The target was a dynein light chain from Cyclophyllidea: MSLQKLKIDCEEGLLDTAIEAARKALSQSDSNRSRASYVRRVMDEKYGQAWCCVVGRDFGSELPYLPNHFAFFTVDNVSFLVCKSSENVIT

The starting binder was a nanobody (VHH): QVQLVESGGGLVQPRGSLRLSCAASGFTETYYFFSWYRQAPGKEREMVSTISVDDGSANYSDSVKGRFTISRDNAKNTVYLHMNSLKPEDTAVYYCNAFGLRSSPWGQGTQVTVSS

Folding the sequences together gives this model.
């Protein structure tokens, strides 16, 4: 498995949690939507709401996020963008 | 922890069909994926198929693609494995697995035997 860190603005423990959630999502599903849902819920559970997760191979993004709550990385050529954008959930 | 009870296994002739069921009850957390694994004597347990609770998407091992179908009935909390065109190499104990945030419990297994 390869890991590439693209943009990190978070503490190491938070990053480790996001990467581990990403690895688990990859082992369980081929659906990027399902992968994103799983990772987001892991982050909400451990660090409080509200987290966002985008999963894919080729995308551009421009997202405001709370300082120290952003991780963008690739595992096995699948990119995971994980950030906390608000203290409140809008679904 | 959730209880998973497999059923529907048995003895079947080659090119026959079976439907396995995995009934889930006693949920203590949300589970995001349900899977079927199998283990033949002397071999490692291997993934057969997985279904995502979120959007119903499914994936299959190469050895069963086109022959097996996983499905889920949300109202009954039951996951199915529809097995067609069965081969002697499909002989194994089939296990149901649920994958959550904190736990990944297994059922007790159901035996499928395809006569040679």
């Amino acid at each position: 498995m390869s890991l590439q860190k693209l943009k990190i603005d978070c503490e190491e423990g938070l990053l480790d949690t996001a990467i581990e959630a990403a690895r688990k999502a990859l082992s369980q599903s081929d659906s990027n939507r399902s992968r994103a849902s799983y990772v987001r819920r892991v982050m909400d559970e451990k660090y409080g709401q509200a987290w966002c997760c985008v999963v894919g191979r080729d995308f551009g993004s421009e997202l405001p996020y709370l300082p120290n709550h952003f991780a963008f990385f690739t595992v096995d050529n699948v990119s995971f963008l994980v950030c906390k954008s608000s203290e409140n959930v809008i679904t | 922890q959730v209880q998973l009870v497999e059923s529907g296994g048995g003895l079947v002739q080659p090119r026959g069909s079976l439907r396995l069921s995995c009934a889930a009850s006693g949920f203590t957390e949300t589970y995001y994926f349900f899977s079927w694994y199998r283990q033949a004597p002397g071999k490692e347990r291997e993934m057969v198929s997985t279904i995502s609770v979120d959007d119903g998407s499914a994936n299959y091992s190469d050895s069963v693609k086109g022959r097996f179908t996983i499905s889920r009935d949300n109202a009954k909390n039951t996951v199915y494995l529809h097995m067609n065109s069965l081969k002697p190499e499909d002989t194994a104990v089939y296990y149901c697995n649920a994958f959550g945030l904190r736990s990944s419990p297994w059922g007790q297994g159901t035996q499928v035997t395809v006569s040679s």

The site comprised helical target residues Lys24, Leu26 to Gln28, Arg33, Ser34, Ser37, Tyr38, Arg41, Val42 and Glu45, plus a loop from Ser29 to Ser31. Numbering is sequential along each chain and follows no antibody scheme. Every binding verdict came from a predicted interface, and the structures too were computed, not measured.

Each design was made from the running best, initially the starting nanobody, and compared with it.

## Design 1: S57G and L101N

The predicted bottom line on S57G with L101N was poorer binding. The binder's Ser57, in CDR2, had only grazed the target's Ser29, Ser31 and Ser34, while its Leu101, in CDR3, had rested against Tyr38, Val42 and Glu45. The variant could not be placed reliably, so neither the more flexible glycine nor the polar asparagine could be singled out.

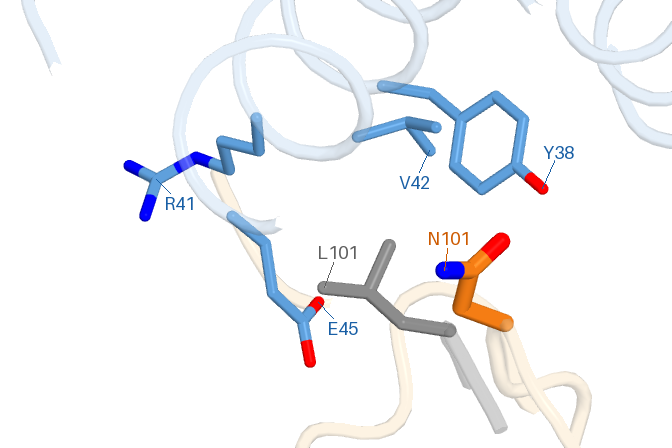
L101N near the target's Tyr38, Arg41, Val42 and Glu45, with the old side chain gray, the new one orange and target residues blue. Only one of the repeated predictions is pictured each time, with dashes for its possible hydrogen bonds; the text follows the consensus of the predictions, so the two can differ.

## Design 2: F33L and S52Y

The computed binding verdict on F33L with S52Y was much worsened. In CDR1, Phe33 had covered the target's Gln28, Ser29 and Tyr38, and in CDR2, Ser52 had hydrogen-bonded to the target's Ser34. No dependable pose emerged. Leucine may have covered too little, or tyrosine may have crowded a spot suited to a small hydroxyl group.

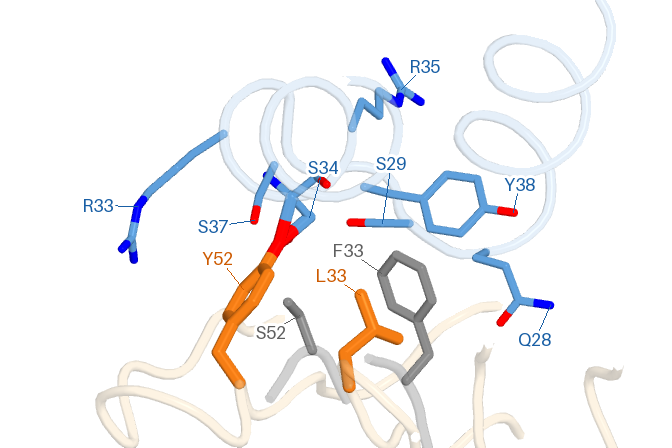
F33L and S52Y near the target's Gln28, Ser29, Ser34 and Tyr38.

## Design 3: Y32Q and T50L

As far as binding the target went, Y32Q with T50L was predicted to be highly detrimental. The CDR1 ring of Tyr32 had lain against the target's Tyr38 and Arg41, while CDR2's Thr50 just reached the target's Gln28. The new arrangement was uncertain, leaving both the lost ring and the bulkier residue at 50 as possible causes.

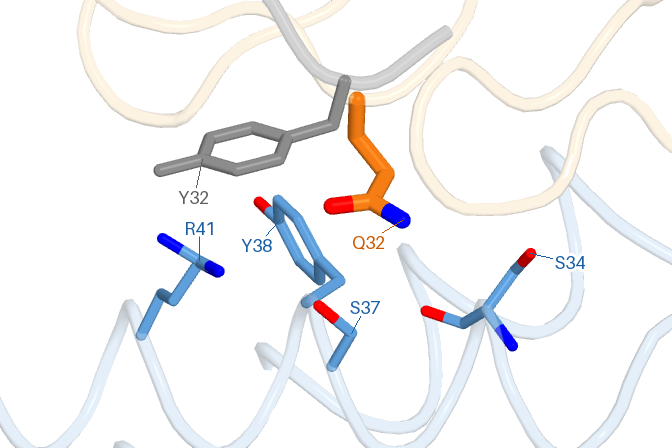
Y32Q laid onto the earlier pose, beside the target's Tyr38 and Arg41.

## Design 4: F34Y and F99G

For binding to the target, F34Y with F99G was modelled as very harmful. The binder's Phe34, in CDR1, had made no lasting contact, but its Phe99, in CDR3, had spanned the target's Lys24, Gln28 and Tyr38. Without a trustworthy pose, the likelier inference was that glycine left this surface uncovered.

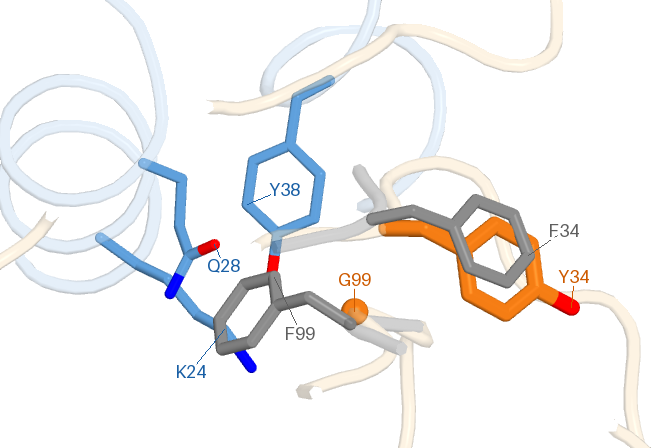
F99G and F34Y, with the target's Lys24, Gln28 and Tyr38.

## Design 5: G100L and R102H

Carrying G100L and R102H, the nanobody was predicted to bind far more weakly than the running best. In CDR3, Gly100 had skimmed the target's Tyr38, and Arg102 had formed a salt bridge with the target's Glu45. Leucine added bulk and restricted the backbone, while histidine was shorter than arginine and largely uncharged. The pose was too uncertain to show which mattered.

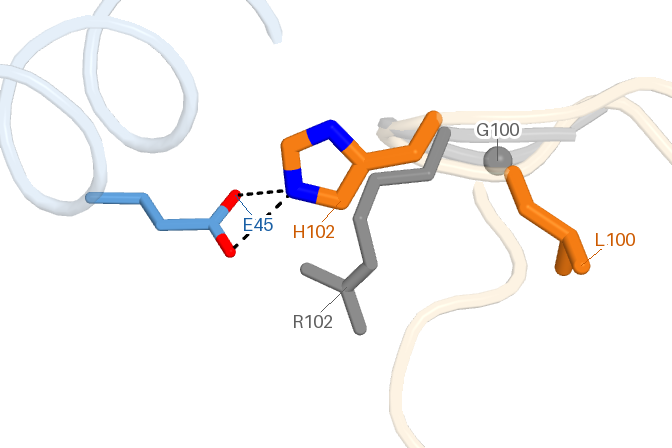
R102H and G100L, with the target's Glu45.

## Design 6: D54N and F99L

D54N with F99L left the binder's predicted hold looser. Asparagine removed the charge that had paired CDR2's Asp54 with the target's Arg33, and leucine offered less reach than Phe99 across the target's Lys24, Gln28 and Tyr38. Either might have contributed, but no reliable complex was obtained.

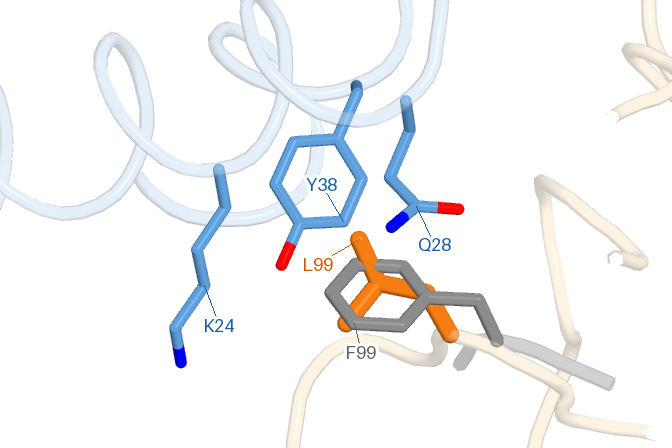
F99L beside the target's Lys24, Gln28 and Tyr38.

## Design 7: Y32V and R102Q

The bottom line on Y32V with R102Q was that predicted binding was essentially unaffected. Val32 still touched the target's Tyr38 but no longer Arg41, and Gln102 only brushed the target's Glu45, without a salt bridge. The binder's Asp54 switched its salt bridge from the target's Arg33 to Arg41, perhaps compensating. Neither the ring at 32 nor the charge at 102 seemed indispensable, but the tie displaced nothing.

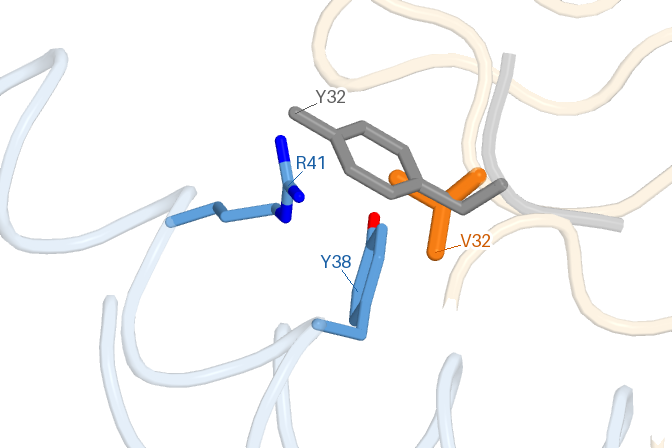
Y32V beside the target's Tyr38 and Arg41.

## Design 8: Y32F and D55Y

The predicted binding verdict on Y32F with D55Y was steady. Phe32 kept tyrosine's contacts with the target's Tyr38 and Arg41. In CDR2, Tyr55 gave up aspartate's hydrogen bonds to the target's Ser31 and Ser34 and leaned on Arg33 instead. The binder's Asp54 lost its salt bridge, and its Leu101 left the target's Tyr38. The new ring contact may have offset these losses, and the starting nanobody remained the running best.

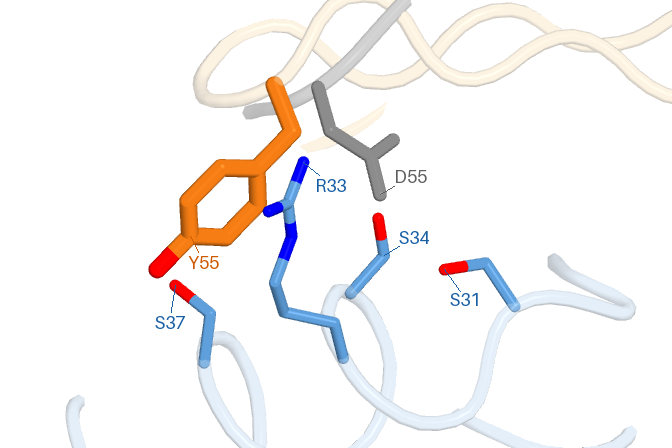
D55Y near the target's Ser31, Arg33 and Ser34.

## Design 9: F33L and F99I

As far as predicted binding went, F33L with F99I was severely detrimental. Both binder phenylalanines had met the target's Gln28 and Tyr38. The variant had no credible placement, but two smaller, branched side chains plausibly covered that shared surface poorly despite remaining hydrophobic.

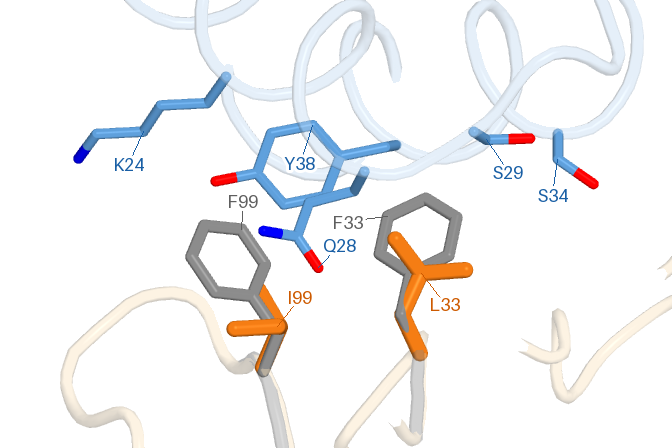
F33L and F99I laid onto the earlier pose, near the target's Lys24, Gln28, Ser29 and Tyr38.

## Design 10: D55L and R102N

For binding to the target, D55L with R102N was computed to be detrimental. Leucine could not reproduce Asp55's hydrogen bonds to the target's Ser31 and Ser34, nor asparagine Arg102's salt bridge to Glu45. Each interaction had been given up separately in designs that tied, so losing both may have been too much, though the pose was unresolved.

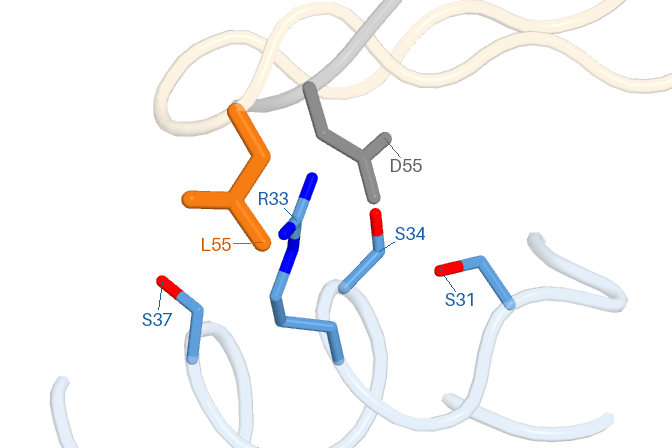
D55L near the target's Ser31, Arg33 and Ser34.

## Design 11: N59K and F99M

Carrying N59K and F99M, the nanobody was predicted to be a far stronger binder, and it became the running best. In CDR2, Asn59 had simply touched the target's Asp30. The longer, positive Lys59 formed a salt bridge with it, lay along Ser29 and hydrogen-bonded to the backbone of Leu26 and Ser27, suiting the exposed carbonyls at a helix end.

Flexible Met99 retained the contacts with the target's Lys24, Gln28 and Tyr38. The binder's Ser35 gained a hydrogen bond to Gln28, its Thr50 settled against that residue, and its Gly100 backbone hydrogen-bonded to Tyr38. Lysine's new bonds and a closer fit around methionine could both have helped.

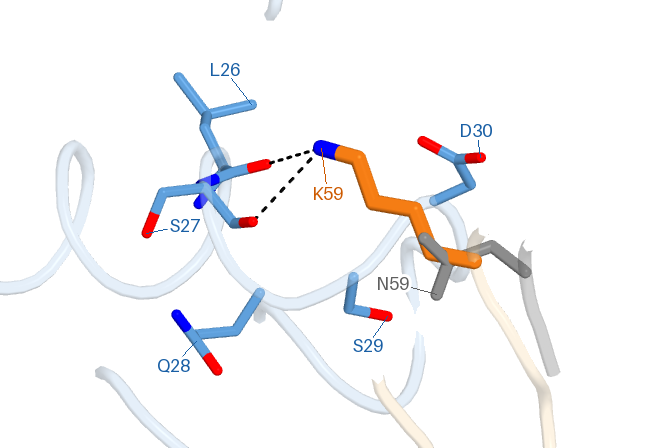
N59K beside the target's Leu26, Ser27, Ser29 and Asp30.

## Design 12: D54E and L101Q

D54E with L101Q loosened the predicted hold relative to the new running best. There, Asp54 had only marginally reached the target, whereas the longer Glu54 made a salt bridge with the target's Arg33 and a hydrogen bond to Ser37. Leu101 had touched the target's Tyr38, Arg41, Val42 and Glu45, but Gln101 kept only Glu45. That lost coverage may have outweighed the added polar bonds.

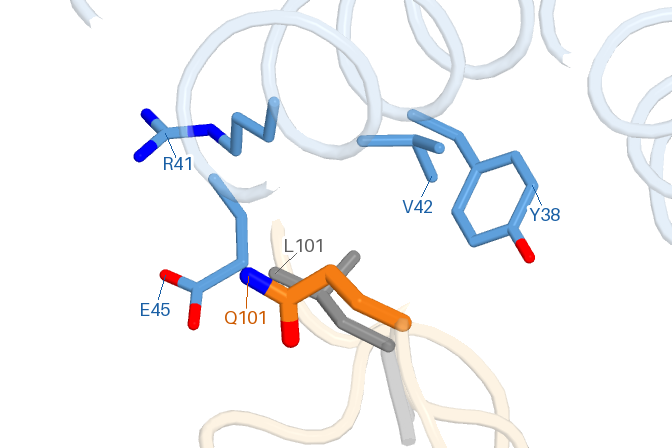
L101Q near the target's Tyr38, Arg41, Val42 and Glu45.

## Design 13: Y32W and D54L

The predicted bottom line on Y32W with D54L was improved binding, and both changes were carried forward. Trp32 presented a broader ring to the same target residues, Tyr38 and Arg41. Leu54 rested against the target's Arg33, which aspartate had scarcely reached, and the binder's Phe33 added contact with the target's Ser34. Arginine's hydrocarbon stem can accept a nonpolar neighbor, which may explain leucine's fit, but the credit belonged to the pair.

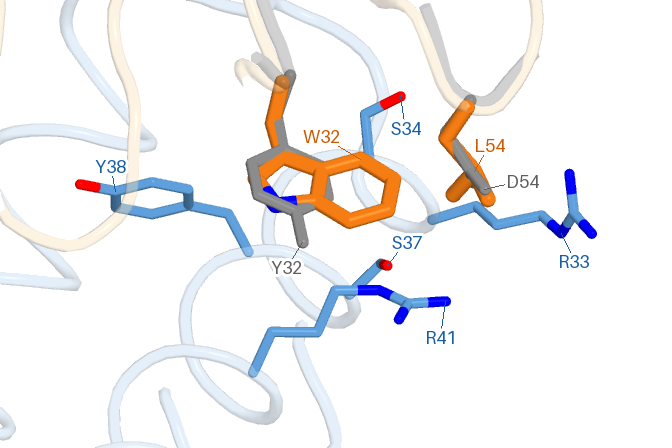
D54L and Y32W near the target's Arg33, Tyr38 and Arg41.

## Design 14: F33I and L54Y

The computed binding verdict on F33I with L54Y was worsened. Of Phe33's target partners, Gln28, Ser29, Ser34 and Tyr38, isoleucine kept only Gln28. Tyr54 maintained contact with the target's Arg33, hydrogen-bonded to it and reached Ser37. The binder's Thr50 traded its packing against Gln28 for a hydrogen bond to that residue's backbone, while Asp55 and Gly100 lost their bonds to the target's Ser34 and Tyr38, respectively. The gains at the edge apparently could not repay a thinner center.

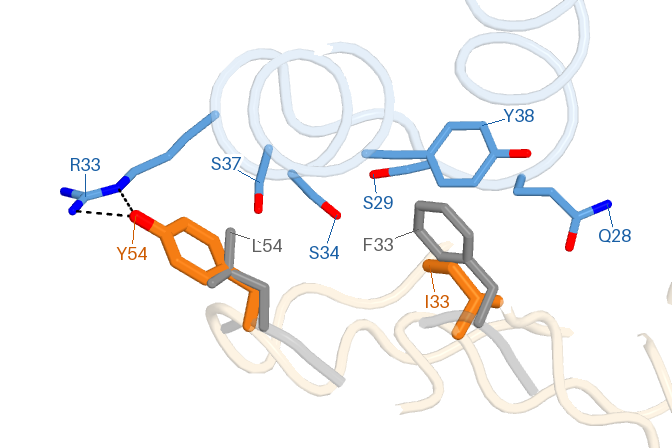
L54Y and F33I near the target's Gln28, Arg33, Ser37 and Tyr38.

## Design 15: F33T and M99L

As far as binding went, F33T with M99L was predicted to be strongly detrimental. Thr33 replaced the ring's broad contact with a hydrogen bond to the target's Gln28, and Leu99 kept Lys24 and Gln28 but lost Tyr38. The binder's Trp32 shifted from the target's Arg41 toward Ala25, Gln28 and Ser29. Its Thr50 left Gln28, and its Asp55 lost the bond to Ser34. Withdrawing both side chains from Tyr38 seemed to unsettle the interface.

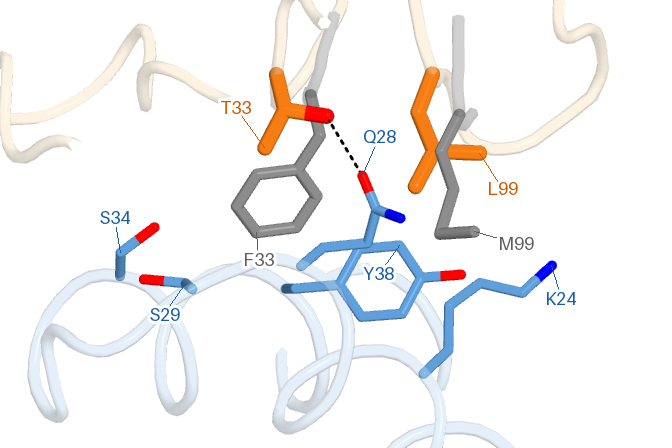
M99L and F33T near the target's Lys24, Gln28 and Tyr38.

## Design 16: T50I and D55N

For binding to the target, T50I with D55N was modelled as highly unfavorable. Thr50 had nestled against the target's Gln28, and Asp55 had hydrogen-bonded to Ser31 and Ser34. Isoleucine added bulk and removed a hydroxyl, while asparagine removed a charge. No convincing pose was found to explain so large an effect from such modest changes.

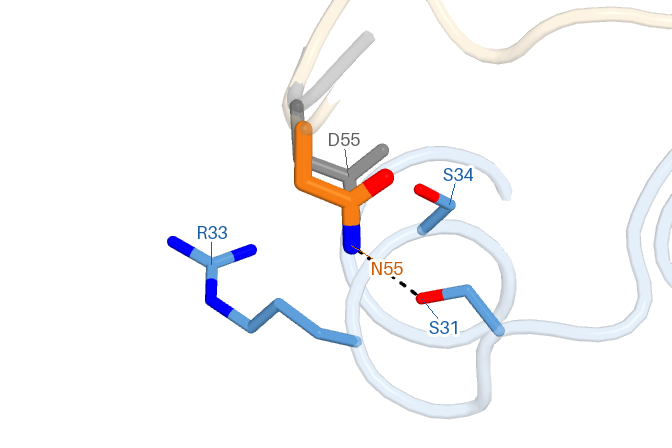
D55N near the target's Ser31, Arg33 and Ser34.

## Design 17: L54D and M99G

Carrying L54D and M99G, the nanobody was expected to bind far more weakly than the running best. Asp54 replaced leucine's nonpolar contact with a salt bridge to the target's Arg33 and a hydrogen bond to Ser37. Gly99 kept none of methionine's contacts, the binder's Phe33 left the target's Ser34, and its Gly100 lost the bond to Tyr38. Since aspartate had served in earlier running bests, the emptied position 99 was the likelier cause.

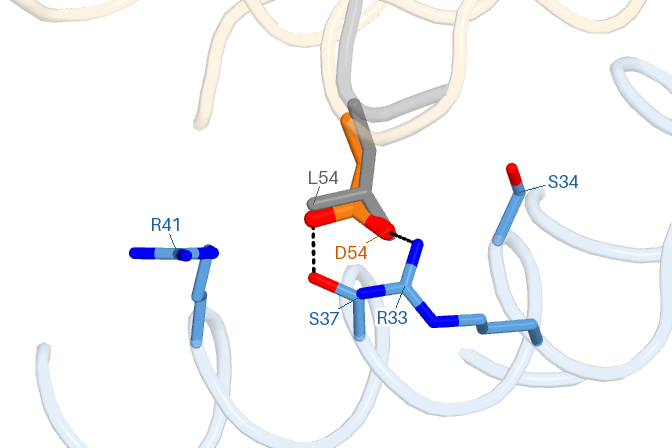
L54D near the target's Arg33, Ser34 and Ser37.

## Design 18: W32D and L101N

W32D with L101N left the predicted hold tighter, giving a new running best. Asp32 stayed against the target's Tyr38 and replaced ring contact with Arg41 by a salt bridge. Asn101 lost Tyr38 but, unlike glutamine earlier, kept Arg41, Val42 and Glu45, and it hydrogen-bonded to the Arg41 backbone. The binder's Thr30 also met Arg41, hydrogen-bonding through its own backbone, although Gly100's bond to Tyr38 disappeared.

This polar network around Arg41 plausibly explained the gain. L101N had also appeared in the unfavorable first design, so its value may depend on the accompanying changes.

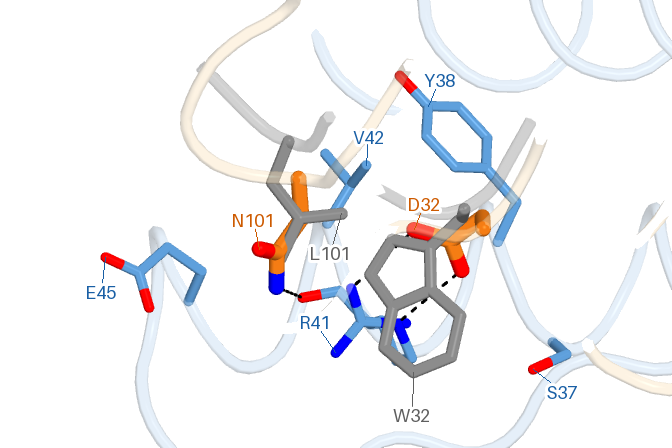
L101N and W32D near the target's Tyr38, Arg41, Val42 and Glu45.

## The best design and the target's preferences

Design 18 was the best overall, predicted to bind far better than the start, with a confidently modelled interface. It carried Y32D, D54L, N59K, F99M and L101N.

Its sequence was: QVQLVESGGGLVQPRGSLRLSCAASGFTETYDFFSWYRQAPGKEREMVSTISVLDGSAKYSDSVKGRFTISRDNAKNTVYLHMNSLKPEDTAVYYCNAMGNRSSPWGQGTQVTVSS

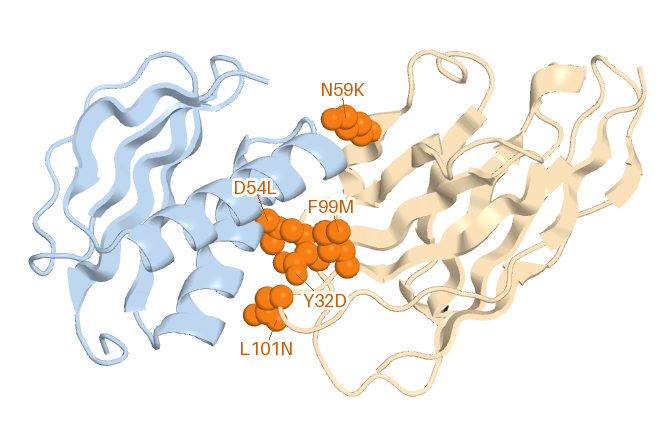
The final complex, with the target pale blue, the binder pale orange and side chains that differ from the start as orange spheres.

Because changes came in pairs, preferences at single positions were inferences. The predictions favored covering the target's Gln28 and Tyr38 with an aromatic ring at binder position 33 and a long hydrophobic side chain at 99, methionine in the best design. The binder's Ser35 and framework Tyr37 hydrogen-bonded to Gln28, with the small Thr50 alongside.

Around this center, the predictions favored matched charges: binder Lys59 for the target's Asp30 and neighboring backbone, and binder Asp32, supported by Thr30 and Asn101, for the target's Arg41. The binder's Ser52 and Asp55 supplied hydrogen bonds to the target's Ser34, and Arg102 paired with Glu45, though 55 and 102 tolerated some substitution. The target's Arg33 did not need an acidic partner, and leucine at 54 sufficed.

The predictions disfavored every design that shrank Phe33, put glycine, leucine or isoleucine at 99, or enlarged position 50, 52 or 100. Extra polar bonds at position 54 never made up for lost coverage of the target's Tyr38.